Designing a minibinder against an archaeal MoaD/ThiS family protein

The target is a MoaD/ThiS family protein from a Candidatus Bathyarchaeota archaeon.

Target sequence: MKVKVRVFGRLIDIFGNELEMELEPNAKMRDLLAKLREKTLSLEEEALNRYERDEPELTILLNGRNIHVLKKLETPLKDGDTVVLLPPVIGG

Starting binder, 65 residues: SEEEEIRDFIRFARRNFRQLVAVMLERGMSEEEIEKELRNFIDTMREAFRNLVKALEEERRARQQ

The site spans a strand surface (Arg6, Thr59, Leu61, Val84, Leu86), the stretch from Phe8 to Asn17, the Asn63–Asn66 loop with nearby Val69, and the Pro87–Ile90 tail. The binder meets it with two helices. All structures and binding effects here are computed, not measured.

Step 1. The binder receives E5R, Q19R and V23T. Its Glu5 forms a salt bridge with target Arg65 and rests on Val69, while Gln19 grazes the target's tail and Val23 its Arg10. With these swaps, the binder is predicted to bind less tightly than the starting design. No reliable pose emerges, so the cause is uncertain, though arginine at position 5 could repel target Arg65.

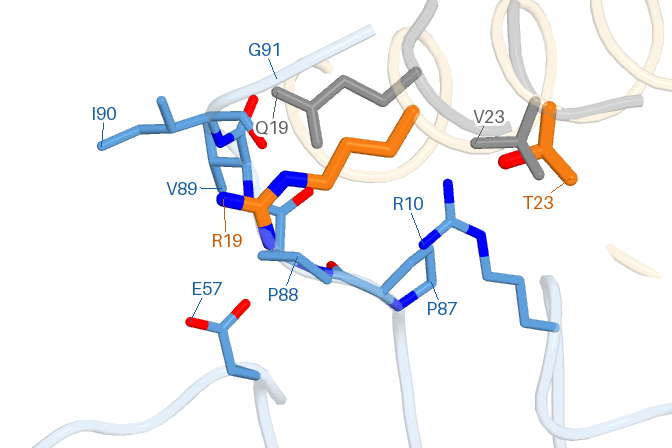
Q19R and V23T, overlaid on the earlier pose near target Arg10 and Pro87–Gly91, with old side chains gray, new ones orange and target residues blue. In every panel, a dashed line is a polar contact in that particular model; the discussion ignores those that don't recur across predictions.

Step 2. Q19M, R27Q and E47Q alter the lightly touching Gln19 and two salt-bridge formers: Arg27 pairs with target Asp13, and Glu47 with target Arg6. The model suggests that the trio disfavors complex formation. Neutralizing both charges is a plausible cause, but the pose is again too uncertain to read.

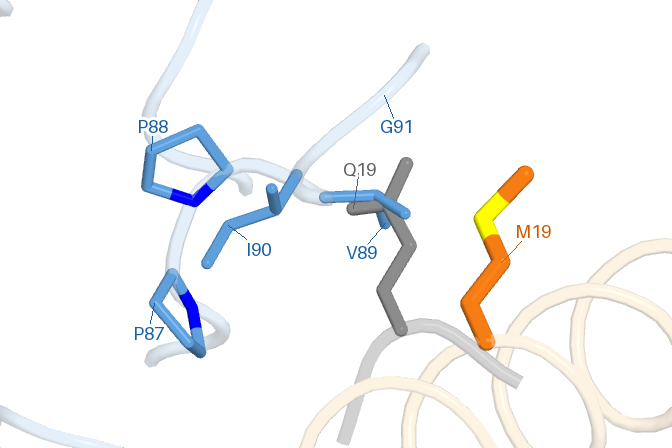
Q19M beside target Pro87–Gly91.

Step 3. R15V and N16H replace helix 1 residues lying against target Val89 and Leu86, respectively. Should the binder carry both, its predicted affinity will rise, and this becomes the best design so far. Val15 keeps the Val89 contact, while His16 packs on target Leu86 and Val89 and hydrogen-bonds to Thr59. The binder's Gln19 now bonds to the backbone of target Pro88 and Ile90. Together the swaps probably seat the helix better against this nonpolar tail.

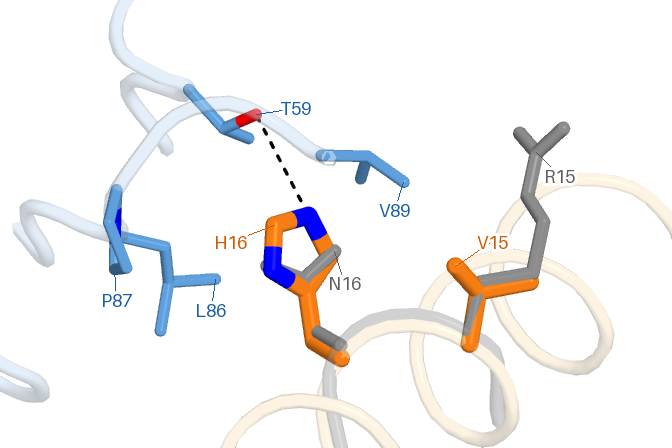
R15V and N16H with target Thr59, Leu86, Pro87 and Val89.

Step 4. The swaps are L20H, A22R and V23Y. Leu20 only brushes target Phe8 and Gly9, and the other two have no lasting contact. The computed hold on the target is tighter, and all three carry forward. His20 packs on target Phe8 and bonds to the Gly9 backbone, Tyr23 covers Gly9 and Arg10 and bonds to Asp13, and Arg22 stays free. Rings that both pack and hydrogen-bond seem to outweigh losses in helix 2, including Glu47's bridge to target Arg6.

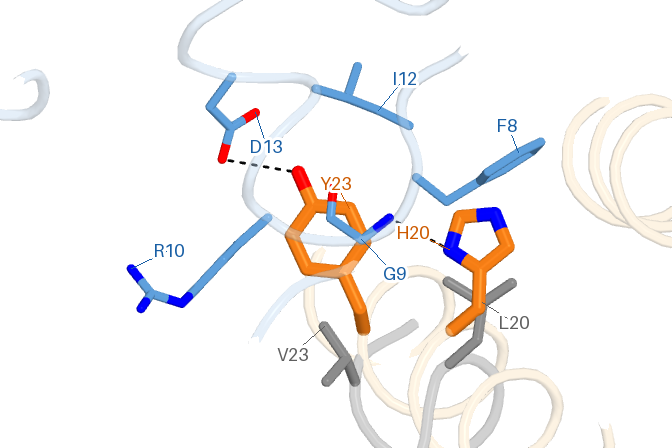
L20H and V23Y with target Phe8, Gly9, Arg10 and Asp13.

Step 5. E37L and A48L fall in helix 2, where Glu37 hydrogen-bonds to target Asn17 and Ala48 skims Asn63 and Gly64. As long as this pair is included, the binder is expected to underperform the best design so far. Leu37 packs on target Ile12 and Asn17, and Leu48 reaches Asn63, Gly64, Thr82 and Val84. The added packing may not repay the lost hydrogen bond, or Leu48 may crowd the loop.

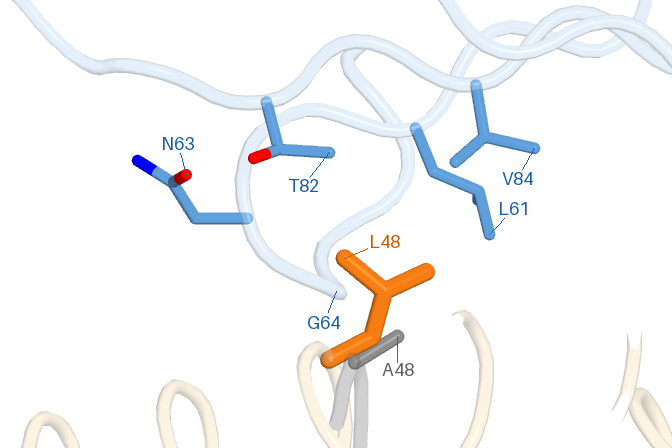
A48L with target Asn63, Gly64, Thr82 and Val84.

Step 6. Q19W and M45W replace Gln19, bonded to the backbone of the target's tail, and Met45, in slight contact with target Leu61 and Val84. With the two tryptophans, the modelled binder appears to bind less tightly. Trp19 lies on target Ile90, and Trp45 on Leu61 and Leu86. Glutamine's backbone bonds are gone, and nonpolar bulk is probably a poor substitute for them.

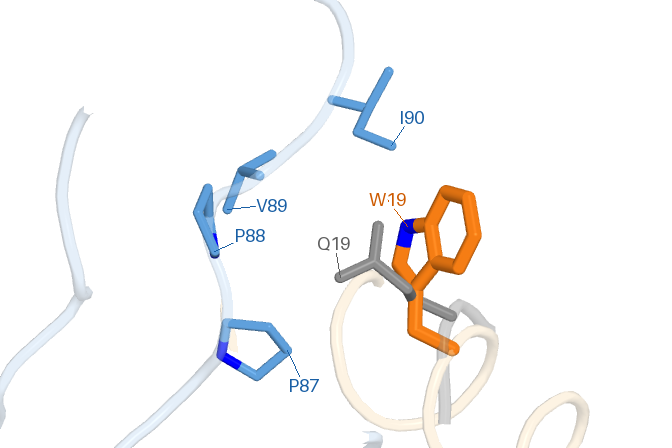
Q19W beside target Pro87–Ile90.

Step 7. F9L, A48G and E59M come together. Phe9 and Ala48 sit lightly against the target around Gly64, and Glu59 pairs with target Arg65. The set is predicted to strongly disfavor complex formation. Leu9 and Gly48 merely skim Gly64, and Met59 has no stable partner. The missing salt bridge is one likely cost, and glycine may also destabilize helix 2.

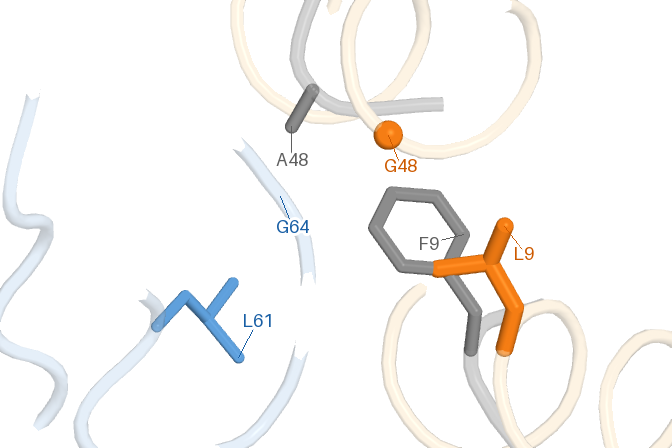
F9L and A48G with target Leu61 and Gly64.

Step 8. I42R changes a residue with no regular target contact, and T44V one that packs on target Arg6 and Phe8 and hydrogen-bonds to Arg6. Should the binder carry both, its affinity is expected to rise, so both are kept. Val44 retains the packing without the bond, Arg42 stays free, and binder Glu37 loses its bond to target Asn17. Valine may better suit Phe8's ring, but the contacts do not clearly explain the gain.

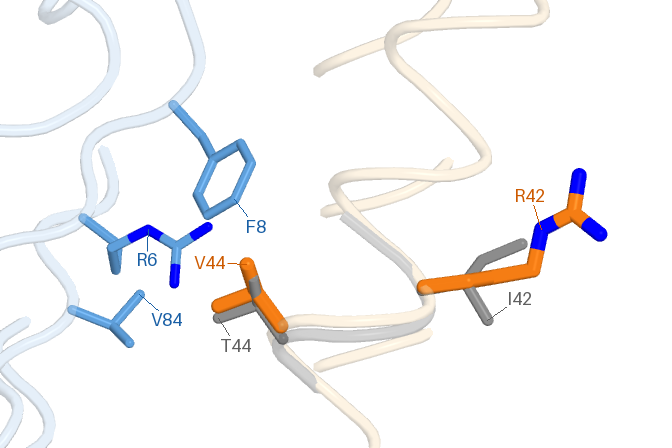
T44V and I42R with target Arg6, Phe8 and Val84.

Step 9. E5D shortens the partner of target Arg65, and E37Q neutralizes a residue now just grazing target Phe8, Ile12 and Asn17. The predicted hold is much looser. Gln37 bonds to Asn17, but Asp5 loses touch with the target, and binder Phe9 leaves target Gly64. The salt bridge seems to need glutamate's reach as well as its charge.

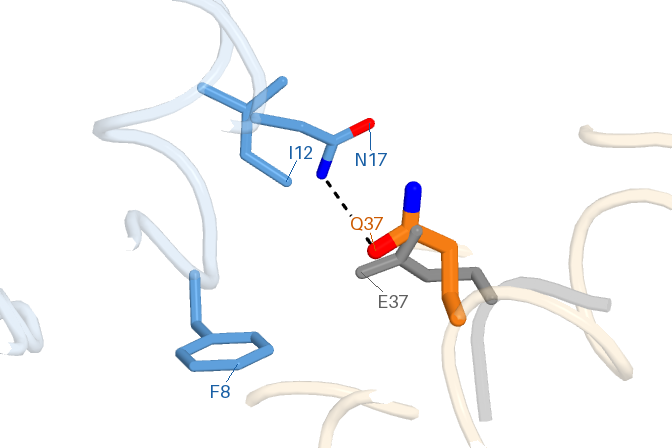
E37Q with target Phe8, Ile12 and Asn17.

Step 10. Y23Q and R27E replace two partners of target Asp13: the hydrogen-bonding tyrosine, which also covers Gly9 and Arg10, and the salt-bridging arginine. With both included, the binder is predicted to trail the best design so far. Gln23 hardly reaches the target, Glu27 makes no steady contact, and binder Phe12 loses its packing on the strands. Asp13 probably suffers from trading both partners for a nearby like charge.

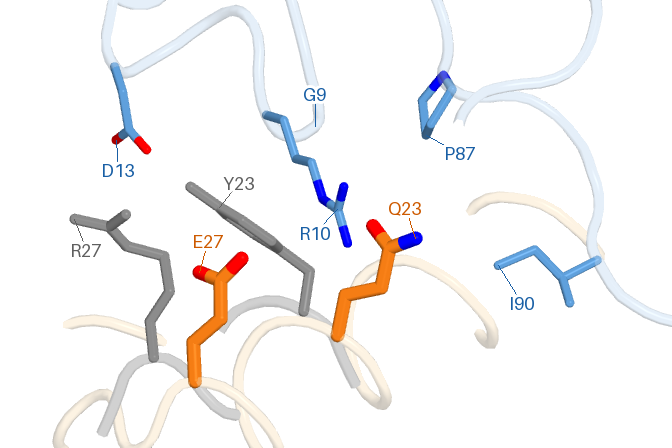
Y23Q and R27E with target Gly9, Arg10 and Asp13.

Step 11. F9S and A48H alter Phe9, packed on target Gly64, and Ala48, at the fringe of the same loop. With this pair, the binder appears far weaker in the model. His48 packs on Gly64 and bonds to its backbone, but Ser9 loses contact, and binder Gln19 gives up its bond to target Ile90. Glycine leaves backbone exposed, and a broad ring at position 9 may cover it better than either serine or leucine.

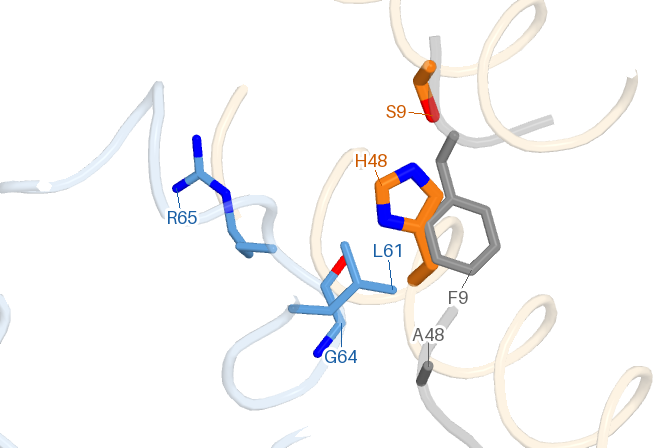
F9S and A48H with target Leu61, Gly64 and Arg65.

Step 12. E5W and N51Q replace Glu5, bridged to target Arg65, and Asn51, resting on target Asn63. The calculation suggests that they disfavor complex formation. Gln51 shifts to target Gly64 and Arg65, while Trp5 finds no lasting partner. Binder Glu59 also loses its bridge, so the likely cost is that Arg65 parts with both glutamates.

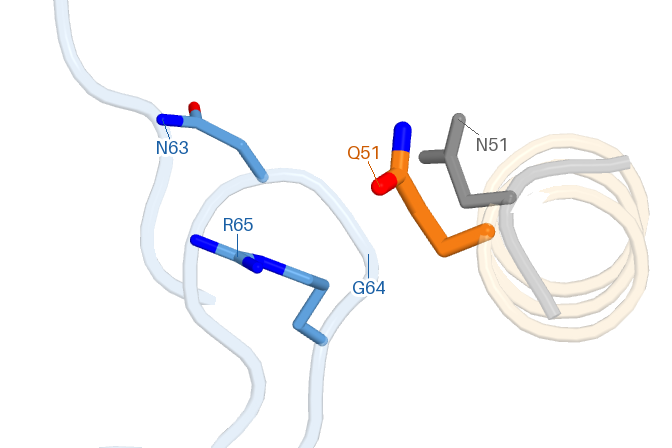
N51Q with target Asn63, Gly64 and Arg65, the old binder overlaid on the new pose.

Step 13. The binder takes F12I and M24L. Phe12 packs on target Thr59, Leu61 and Leu86, whereas Met24 has no steady contact. Should it carry both, its computed affinity will rise, making this the best design so far. Ile12 keeps only the Thr59 contact, and Leu24 gains none. Contacts do not account for this result, though a better fit between the binder's own helices is possible.

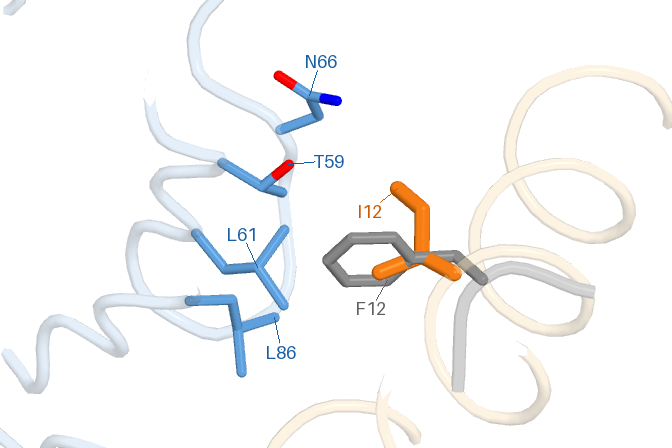
F12I with target Thr59, Leu61, Asn66 and Leu86.

Step 14. R22V and L52M change Arg22, which brushes target Ile90, and Leu52, which lies on target Gly64 and Arg65. The modelled hold is about the same, and neither swap is kept. Val22 is out of contact, while Met52 preserves the packing and adds a backbone-to-backbone hydrogen bond with target Asn63. Either nonpolar side chain seems adequate at position 52.

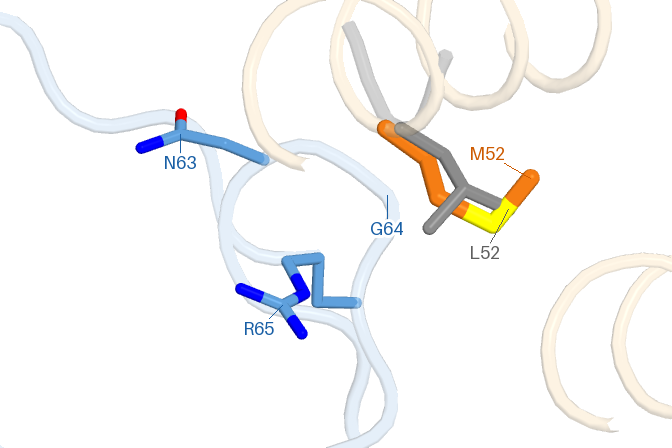
L52M with target Asn63, Gly64 and Arg65.

Step 15. E5W is paired with L56Y. Glu5 engages target Arg65 and Val69, and Leu56 grazes Arg65. As long as both are included, the binder is expected to fall far behind the best design so far. Trp5 packs on Arg65, and Tyr56 makes no stable contact. An aromatic ring can stack on arginine, but here that apparently cannot replace an opposite charge.

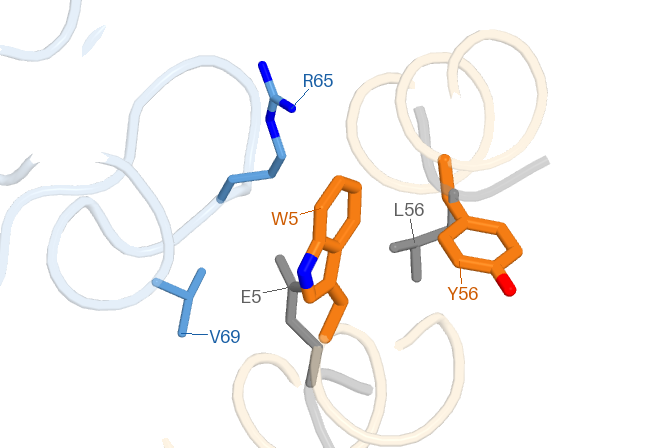
E5W and L56Y with target Arg65 and Val69.

Step 16. E5L and Y23R replace Glu5, on target Arg65 and Val69, and Tyr23, on target Gly9, Arg10 and Asp13. With these swaps, predicted binding is much less tight. Leu5 only skims Val69, Arg23 keeps just Gly9, and binder His20 loses its bond to that glycine. Both ends of the interface probably suffer, and arginine may be unwelcome beside target Arg10.

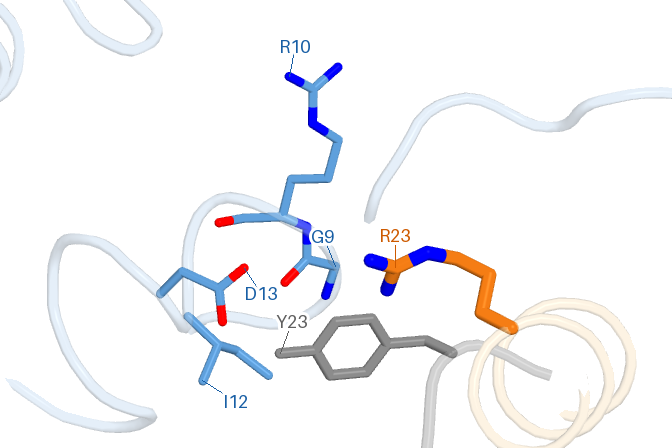
Y23R with target Gly9, Arg10, Ile12 and Asp13.

The overall best design comes from step 13 and carries F12I, R15V, N16H, L20H, A22R, V23Y, M24L, I42R and T44V. It is predicted to bind far better than the start, with a confidently modelled interface.

Final sequence: SEEEEIRDFIRIARVHFRQHVRYLLERGMSEEEIEKELRNFRDVMREAFRNLVKALEEERRARQQ

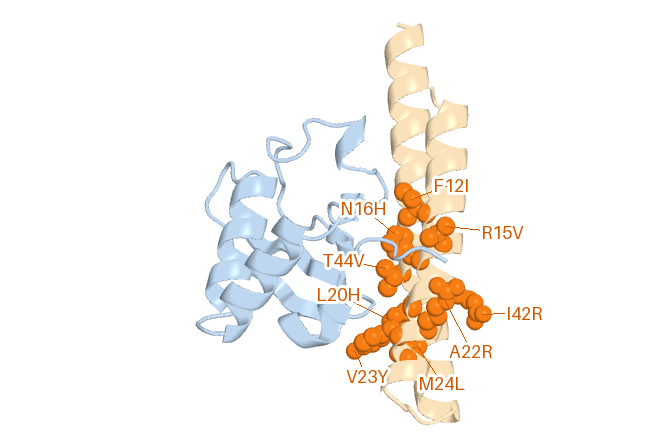
The final complex, with the target pale blue, the binder pale orange and side chains that differ from the start as orange spheres.

Because the swaps come in groups, the lessons for single positions are inferences. The predictions favor opposite charges at the edges of the site: binder Glu5 and Glu59 for target Arg65, and binder Arg27 for target Asp13. They favor rings that can also hydrogen-bond at binder positions 20 and 23, over the target's Phe8–Asp13 stretch. Along the target's tail, binder Val15 and His16 supply packing, and Gln19 supplies an amide for the exposed backbone.

Elsewhere they favor mostly nonpolar cover from the binder: Phe9 on target Gly64, Ile12 on Thr59, Phe41 and Val44 on Phe8, Met45 on Leu61, and leucine or methionine at position 52 against Gly64 and Arg65. They argue against replacing binder Glu5, even with aspartate, shrinking Phe9, changing Ala48, or trading polar partners for bulk, since extra contacts alone do not ensure tighter predicted binding.